Editing a helical minibinder against a glutathione-dependent peroxiredoxin

The starting design is a 79-residue minibinder that lays two helices against its target, a glutathione-dependent peroxiredoxin.

Starting design: QEPSEEHREEIEALEFFLAQRRAKLARVAEKIRQAAEKIRENGSSEEDEKELLFLLDLYPGVARDIEEIAAELEEAKAQ

Target: MITHIPDMTFKTRVRDDSIGGDNPFTWYDLTTDELFANKKVVVFSLPGAFTPTCSTSHLPRYEALYNEFKALGIDEIVCISVNDAFVMYQWGLKQNRENVFLLPDGNGEFTRKMGMLVDKSNVGFGMRSWRYSMVVDNKEVKKVFKEADFGDNCPIDPFEVSDADTMLAYLKSNA

This is the structural model for those sequences.
Amino acid sequence: MITHIPDMTFKTRVRDDSIGGDNPFTWYDLTTDELFANKKVVVFSLPGAFTPTCSTSHLPRYEALYNEFKALGIDEIVCISVNDAFVMYQWGLKQNRENVFLLPDGNGEFTRKMGMLVDKSNVGFGMRSWRYSMVVDNKEVKKVFKEADFGDNCPIDPFEVSDADTMLAYLKSNA
Amino acid sequence: QEPSEEHREEIEALEFFLAQRRAKLARVAEKIRQAAEKIRENGSSEEDEKELLFLLDLYPGVARDIEEIAAELEEAKAQ
């Protein structure tokens, strides 16, 4: 089991008003140190932006419970998916996301280094993230909730333990 | 057909997820029963009590999620 966040960089896009025009965004290399160092972070990862379970339940429930996580000392909630930054941005707009940070792992590097990269060719997705959640304290992984039946081309999409309610209950009972 | 197909897909996703959440609530209820039985049979330990408290916090959270999804589903069907 991975116990420490790997050192790497995510290719993200950020608003930069100095660019001007209709598309004031630029590439930003976000490091795992910037994201995780000296912070307590809840991460959840899912097979893809715009897909039914992710859009209807997984992301919305973390967003709905955001303030309860903050009350328990969680600094950030991060959603990681093997999708590029353009897809993640548009998904955030469609979801009316306010507080959860949608983090593009478009090359799948973080997901692979966490041991969560799976082949989902059975549904035409290519390589994607297995569904899991974790709480990370200063780059140290304290708890992982990994969905059952981990493997390539899993014929189902398990969603039992990585949900926001499970993570919140865990944090309350282990405060 | 864009609006009606997207709308139908939204309803189907909500119905599917609602059924999954209801099934999860039933499993959590059974886990609560089992955890309470373990404590009654073996006496209380810190680990056993922590597990029961976790499940007792989890149950109402899942129940609220079900209520919210059900309300969202009814709103979607009314459109």

All structures and binding outcomes here are computed predictions, and none has been measured.

On the binder's first helix, Leu14 and Phe17 rest on target Thr56 and Ser57. Binder Glu6 pairs with target Lys94, while binder Arg21, Lys24 and Arg27 meet the acidic loop carrying target Glu160 and Asp163. On the second helix, Phe54, Asp57 and Leu58 cover the target helix running from Asp165 through Tyr170, and binder Gly61, Asp65 and Glu68 engage target Arg61. Each round edits the incumbent, the best binder so far.

Round 1: what does A13N do on the first helix?

Prediction: Computed binding goes up. Binder Ala13 only grazes target Thr56, whereas the longer Asn packs against it, probably filling a gap beside this polar residue. Binder Asp57 also gains contact with target Lys172. The edit joins the incumbent.

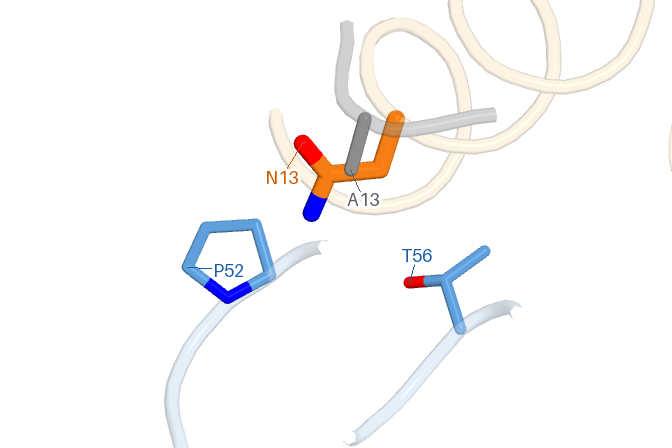
A13N near target Pro52 and Thr56, with the old side chain gray, the new one orange and target residues blue. Here and below, any dashes link polar atoms that lie close in one sampled model; some don't hold up in repeat predictions, and the text doesn't count them.

Round 2: how does L58S fare on the second helix?

Prediction: Predicted affinity falls sharply, and the model cannot place the binder reliably. Binder Leu58 lies against target Asp165 and Thr166, and small, polar Ser presumably cannot supply that nonpolar bulk. Leu stays.

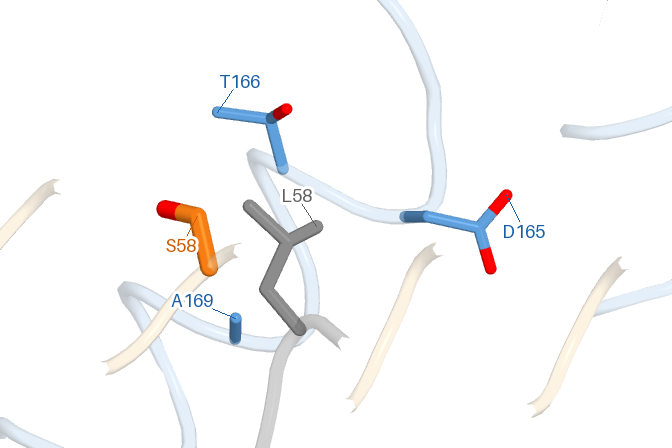
L58S with target Asp165, Thr166 and Ala169.

Round 3: what comes of N13Y/F17L/F54L?

Prediction: This variant is far less likely to bind, by the model, and is dropped. In the incumbent, Asn13 touches target Thr56, Phe17 covers target Pro52, Thr53, Thr56 and Ser57, and Phe54 lies on target Thr166, Ala169 and Tyr170. With all three changed and no trustworthy pose, the loss cannot be assigned to any one edit.

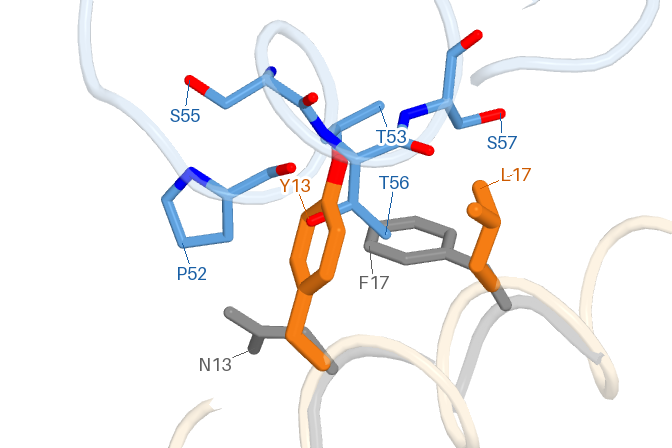
F17L and N13Y, laid onto the incumbent's pose, near target Pro52, Thr53, Thr56 and Ser57.

Round 4: what happens with E68D?

Prediction: The edit is predicted to be neutral. Asp keeps the salt bridge that binder Glu68 makes with target Arg61, suggesting that either length of acid can reach. The incumbent retains Glu.

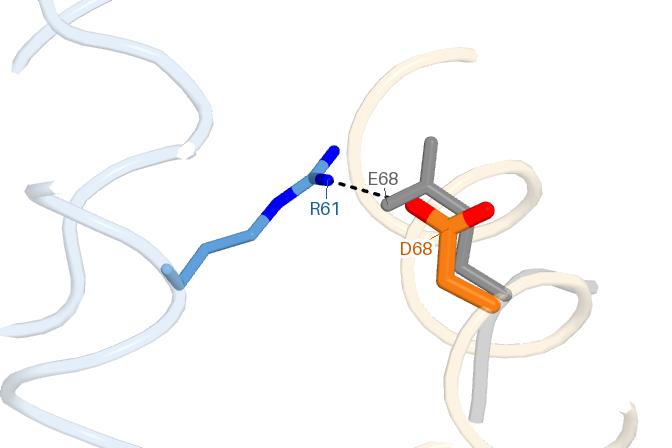
E68D with target Arg61.

Round 5: what is the effect of D57V?

Prediction: Predicted affinity rises, and the edit is carried forward. Val packs on target Ala169 and Lys172 just as Asp does, and binder Leu53 now settles against target Ser173. An alanine methyl and a lysine's carbon chain probably suit a nonpolar neighbor better than a carboxylate.

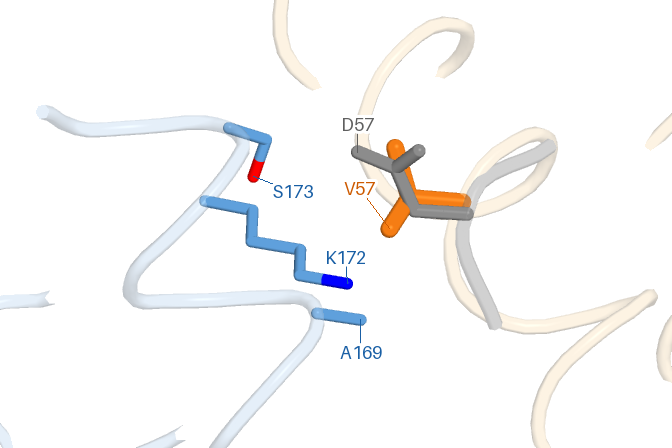
D57V with target Ala169, Lys172 and Ser173.

Round 6: how does the binder respond to E12A/F17A/Q20N?

Prediction: Computed binding goes up, and all three edits enter the incumbent. Binder position 12 has no lasting target contact either way. Ala17 gives up the broad packing of Phe and merely brushes target Thr56 and Ser57, while Asn20 comes just within reach of target Phe159. Binder Arg21 now packs on target Asp163, though it also nears the like-charged target Arg61. Removing the ring may let the helix settle differently, but no edit is tested alone.

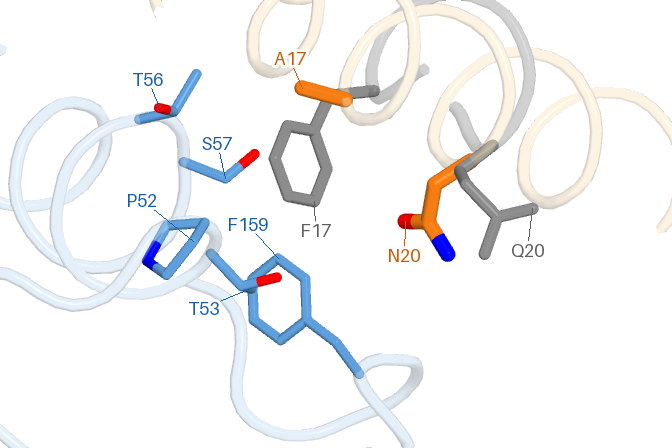
F17A and Q20N with target Pro52, Thr53, Thr56, Ser57 and Phe159.

Round 7: what follows from L14Y/K50R/P60E?

Prediction: The combination is predicted to be deleterious and is not kept. Binder Tyr14 loses the contact Leu has with target Thr56, Arg50 packs on target Ser173 where Lys only skims it, and position 60 stays clear of the target. Binder Arg21 and Leu58 stop packing on target Asp163 and Ala169, respectively. These losses may outweigh the gain at position 50.

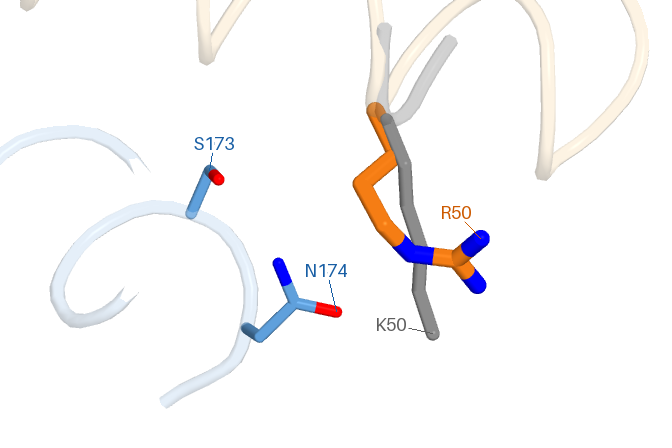
K50R with target Ser173 and Asn174.

Round 8: what about L55Y?

Prediction: Computed binding holds about level. Neither Leu nor Tyr at binder position 55 makes steady contact with the target, which likely explains the indifference. The incumbent stands.

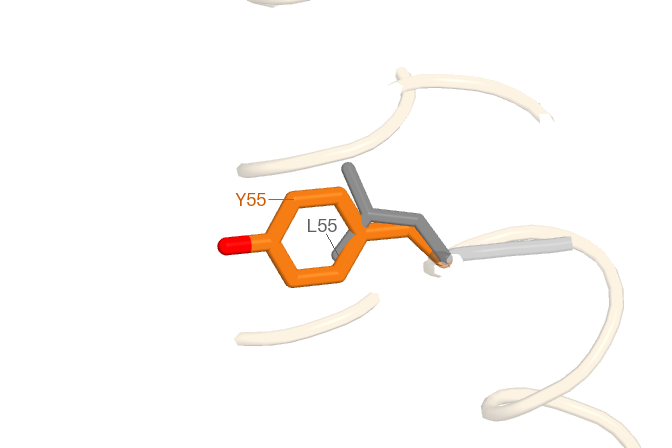
L55Y, with no target residue close enough to be drawn.

Round 9: where does L14F/L53F/L58M leave the design?

Prediction: Predicted affinity is little changed, so the incumbent remains. Binder Phe14 and Phe53 keep the leucines' contacts with target Thr56 and Ser173, and Met58 holds target Thr166 and Ala169 but lets go of Asp165. Binder Asn13 shifts from target Thr56 to Pro52, and binder Asn20 and Arg21 engage target Phe159, with Arg21 leaving target Asp165 and Arg61. These nonpolar swaps seem to trade contacts evenly.

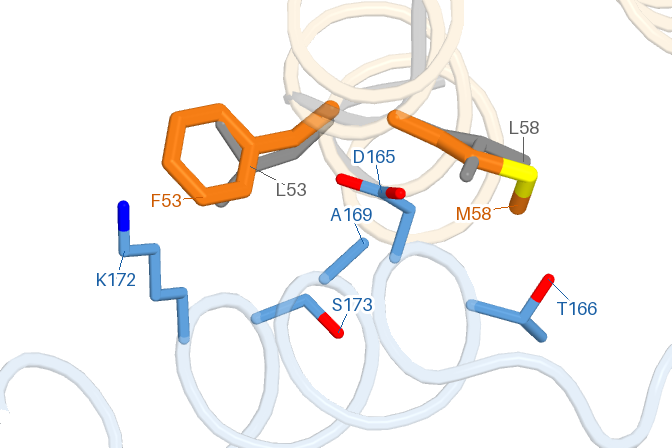
L58M and L53F with target Asp165, Thr166, Ala169, Lys172 and Ser173.

Round 10: what does E6R do near the binder's N-terminus?

Prediction: Computed binding goes down. Binder Glu6 forms a salt bridge with target Lys94, while Arg finds no steady partner. Reversing the charge presumably removes a useful attraction, and Glu stays.

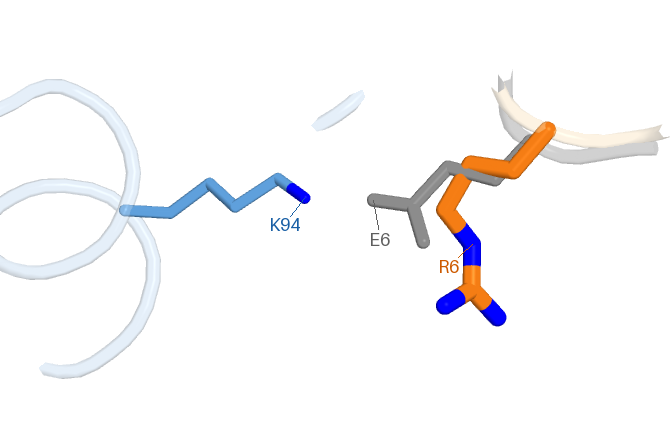
E6R with target Lys94.

Round 11: how does E6D/K50Y/F54L turn out?

Prediction: Predicted affinity drops steeply, leaving no dependable pose, and the variant is discarded. The edits shorten the acid facing target Lys94, put a ring near target Ser173 and Asn174, and remove the ring lying on target Thr166, Ala169 and Tyr170. F54L is shared with round 3, which makes it a suspect without isolating it.

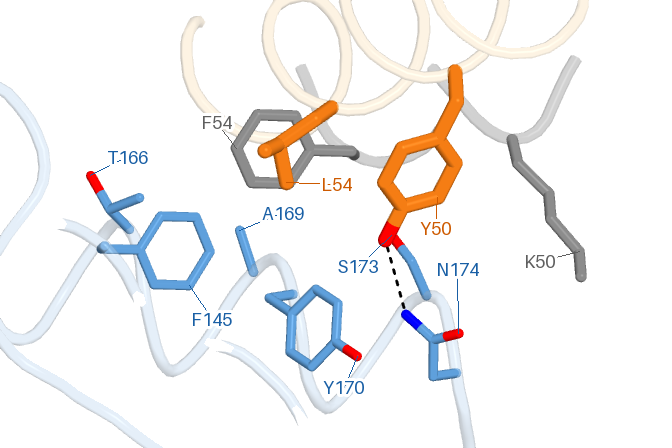
F54L and K50Y near target Phe145, Thr166, Ala169, Tyr170, Ser173 and Asn174.

Round 12: what results from F16H/R21N/V57Q?

Prediction: By the model, this variant is less likely to bind, and it is set aside. Binder His16 loses a faint contact with target Thr53, and Asn21 gives up Arg's salt bridges to target Asp163 and Asp165. Gln57 still packs on target Ala169 and Lys172, but binder Leu58 slips off Ala169. The lost charge pairing is a plausible cause, though the other edits may contribute.

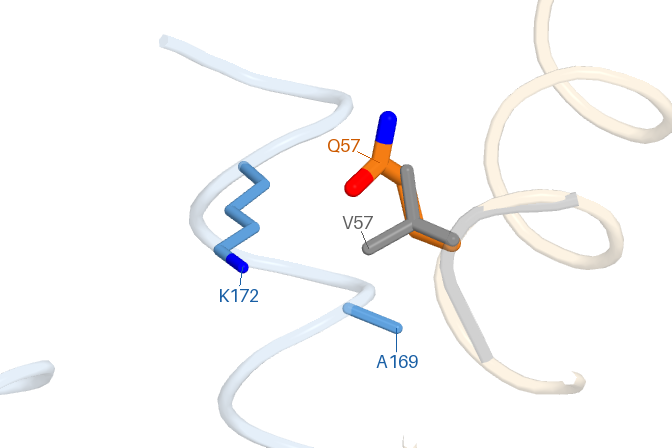
V57Q with target Ala169 and Lys172.

Round 13: what does N13H/A17V/F54E bring?

Prediction: The set is predicted to be strongly deleterious and is not adopted. Binder His13 still packs on target Thr56, and Val17 only grazes it. Glu54 trades Phe's packing on target Thr166, Ala169 and Tyr170 for a hydrogen bond to target Asn174. Binder Leu14, Arg21 and Lys24 also lose packing. A carboxylate is probably a poor cover for this largely nonpolar patch, although the edits cannot be separated.

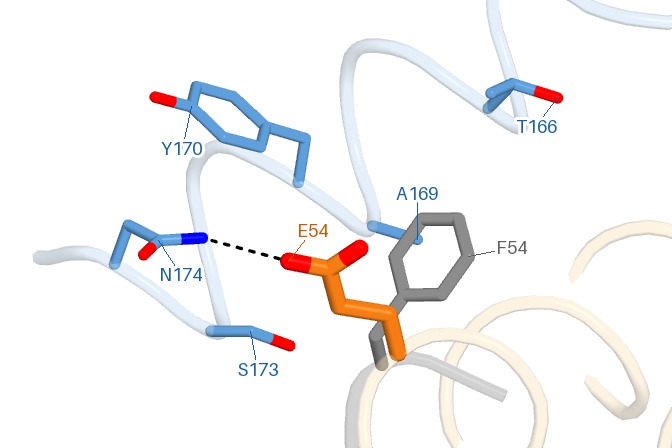
F54E with target Thr166, Ala169, Tyr170, Ser173 and Asn174.

Round 14: how does G61D play out?

Prediction: Computed binding goes down by a wide margin. Asp keeps the backbone hydrogen bond from binder Gly61 to target Arg61 and adds a salt bridge to target Lys172. However, it presses against the like-charged target Asp165, and binder Leu58 loses target Thr166. Crowding and repulsion likely cost more than the bridge returns, so Gly stays.

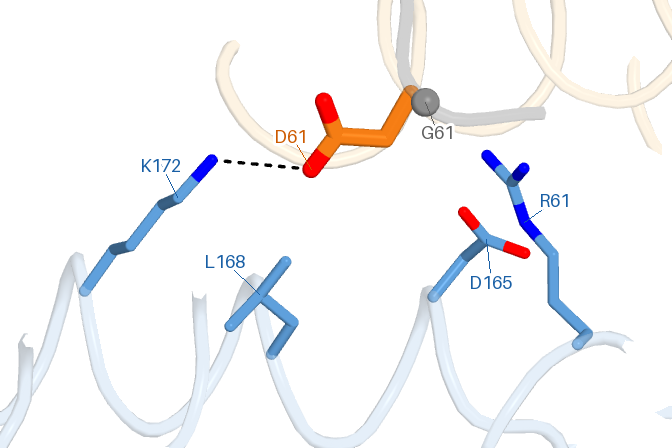
G61D with target Arg61, Asp165, Leu168 and Lys172.

Round 15: what changes with D65H?

Prediction: The model finds the binder about as likely to bind as before. His forfeits Asp's salt bridge to target Arg61, but avoids repulsion from target Asp165 and packs on target Ser57 and Arg61. Binder Asn13 and Leu14 leave target Thr56, while the first helix gains contacts with target Pro52 and Phe159. The effects appear to cancel, and Asp is retained.

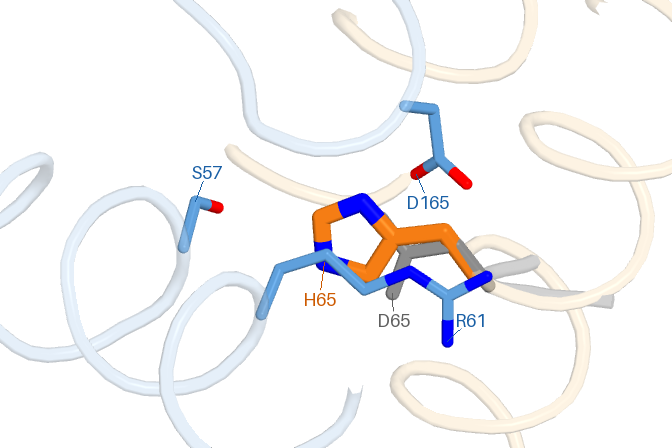
D65H with target Ser57, Arg61 and Asp165.

Round 16: what does K50R do by itself?

Prediction: It is predicted to be neutral and is not kept. Like Lys, Arg only brushes target Ser173 and Asn174, though binder Asn13 picks up target Pro52. This suggests that the loss in round 7 owes more to L14Y, P60E or the combination.

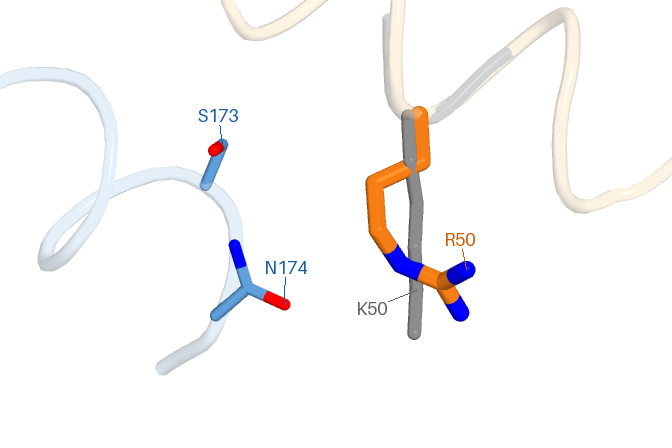
K50R with target Ser173 and Asn174.

The best design overall is the incumbent from round 6, carrying E12A/A13N/F17A/Q20N/D57V. Its predicted affinity is far above the starting design's, and its interface is modelled with confidence.

Final design: QEPSEEHREEIANLEFALANRRAKLARVAEKIRQAAEKIRENGSSEEDEKELLFLLVLYPGVARDIEEIAAELEEAKAQ

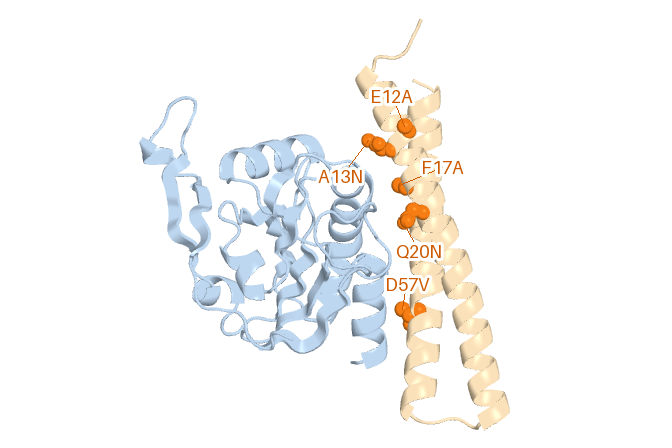
The final complex, with the target pale blue, the binder pale orange and side chains that differ from the start as orange spheres.

For this target, the predictions favor nonpolar cover over Thr166, Ala169 and Tyr170, supplied by binder Phe54, Val57 and Leu58. Val beats Asp at position 57, and Met appears tolerable at 58. Every variant lacking Phe54 fares far worse in the model, though each carries other edits. Beside target Thr56, the predictions favor Asn over Ala at binder position 13, with Leu or Phe at 14, and position 17 needs no ring.

Around that core, they favor complementary charges: Glu at binder position 6 for target Lys94, basic residues at 21, 24 and 27 for target Glu160, Asp163 and Asp165, and either acid at 68 for target Arg61. Of these, Arg21 is changed only alongside other edits, and Lys24 and Arg27 are supported by their contacts alone. Binder positions 50, 55 and 65 show some latitude. The predictions argue against a small polar residue at 58, a positive charge at 6, and an acid in place of Gly61, where the binder passes close to target Asp165.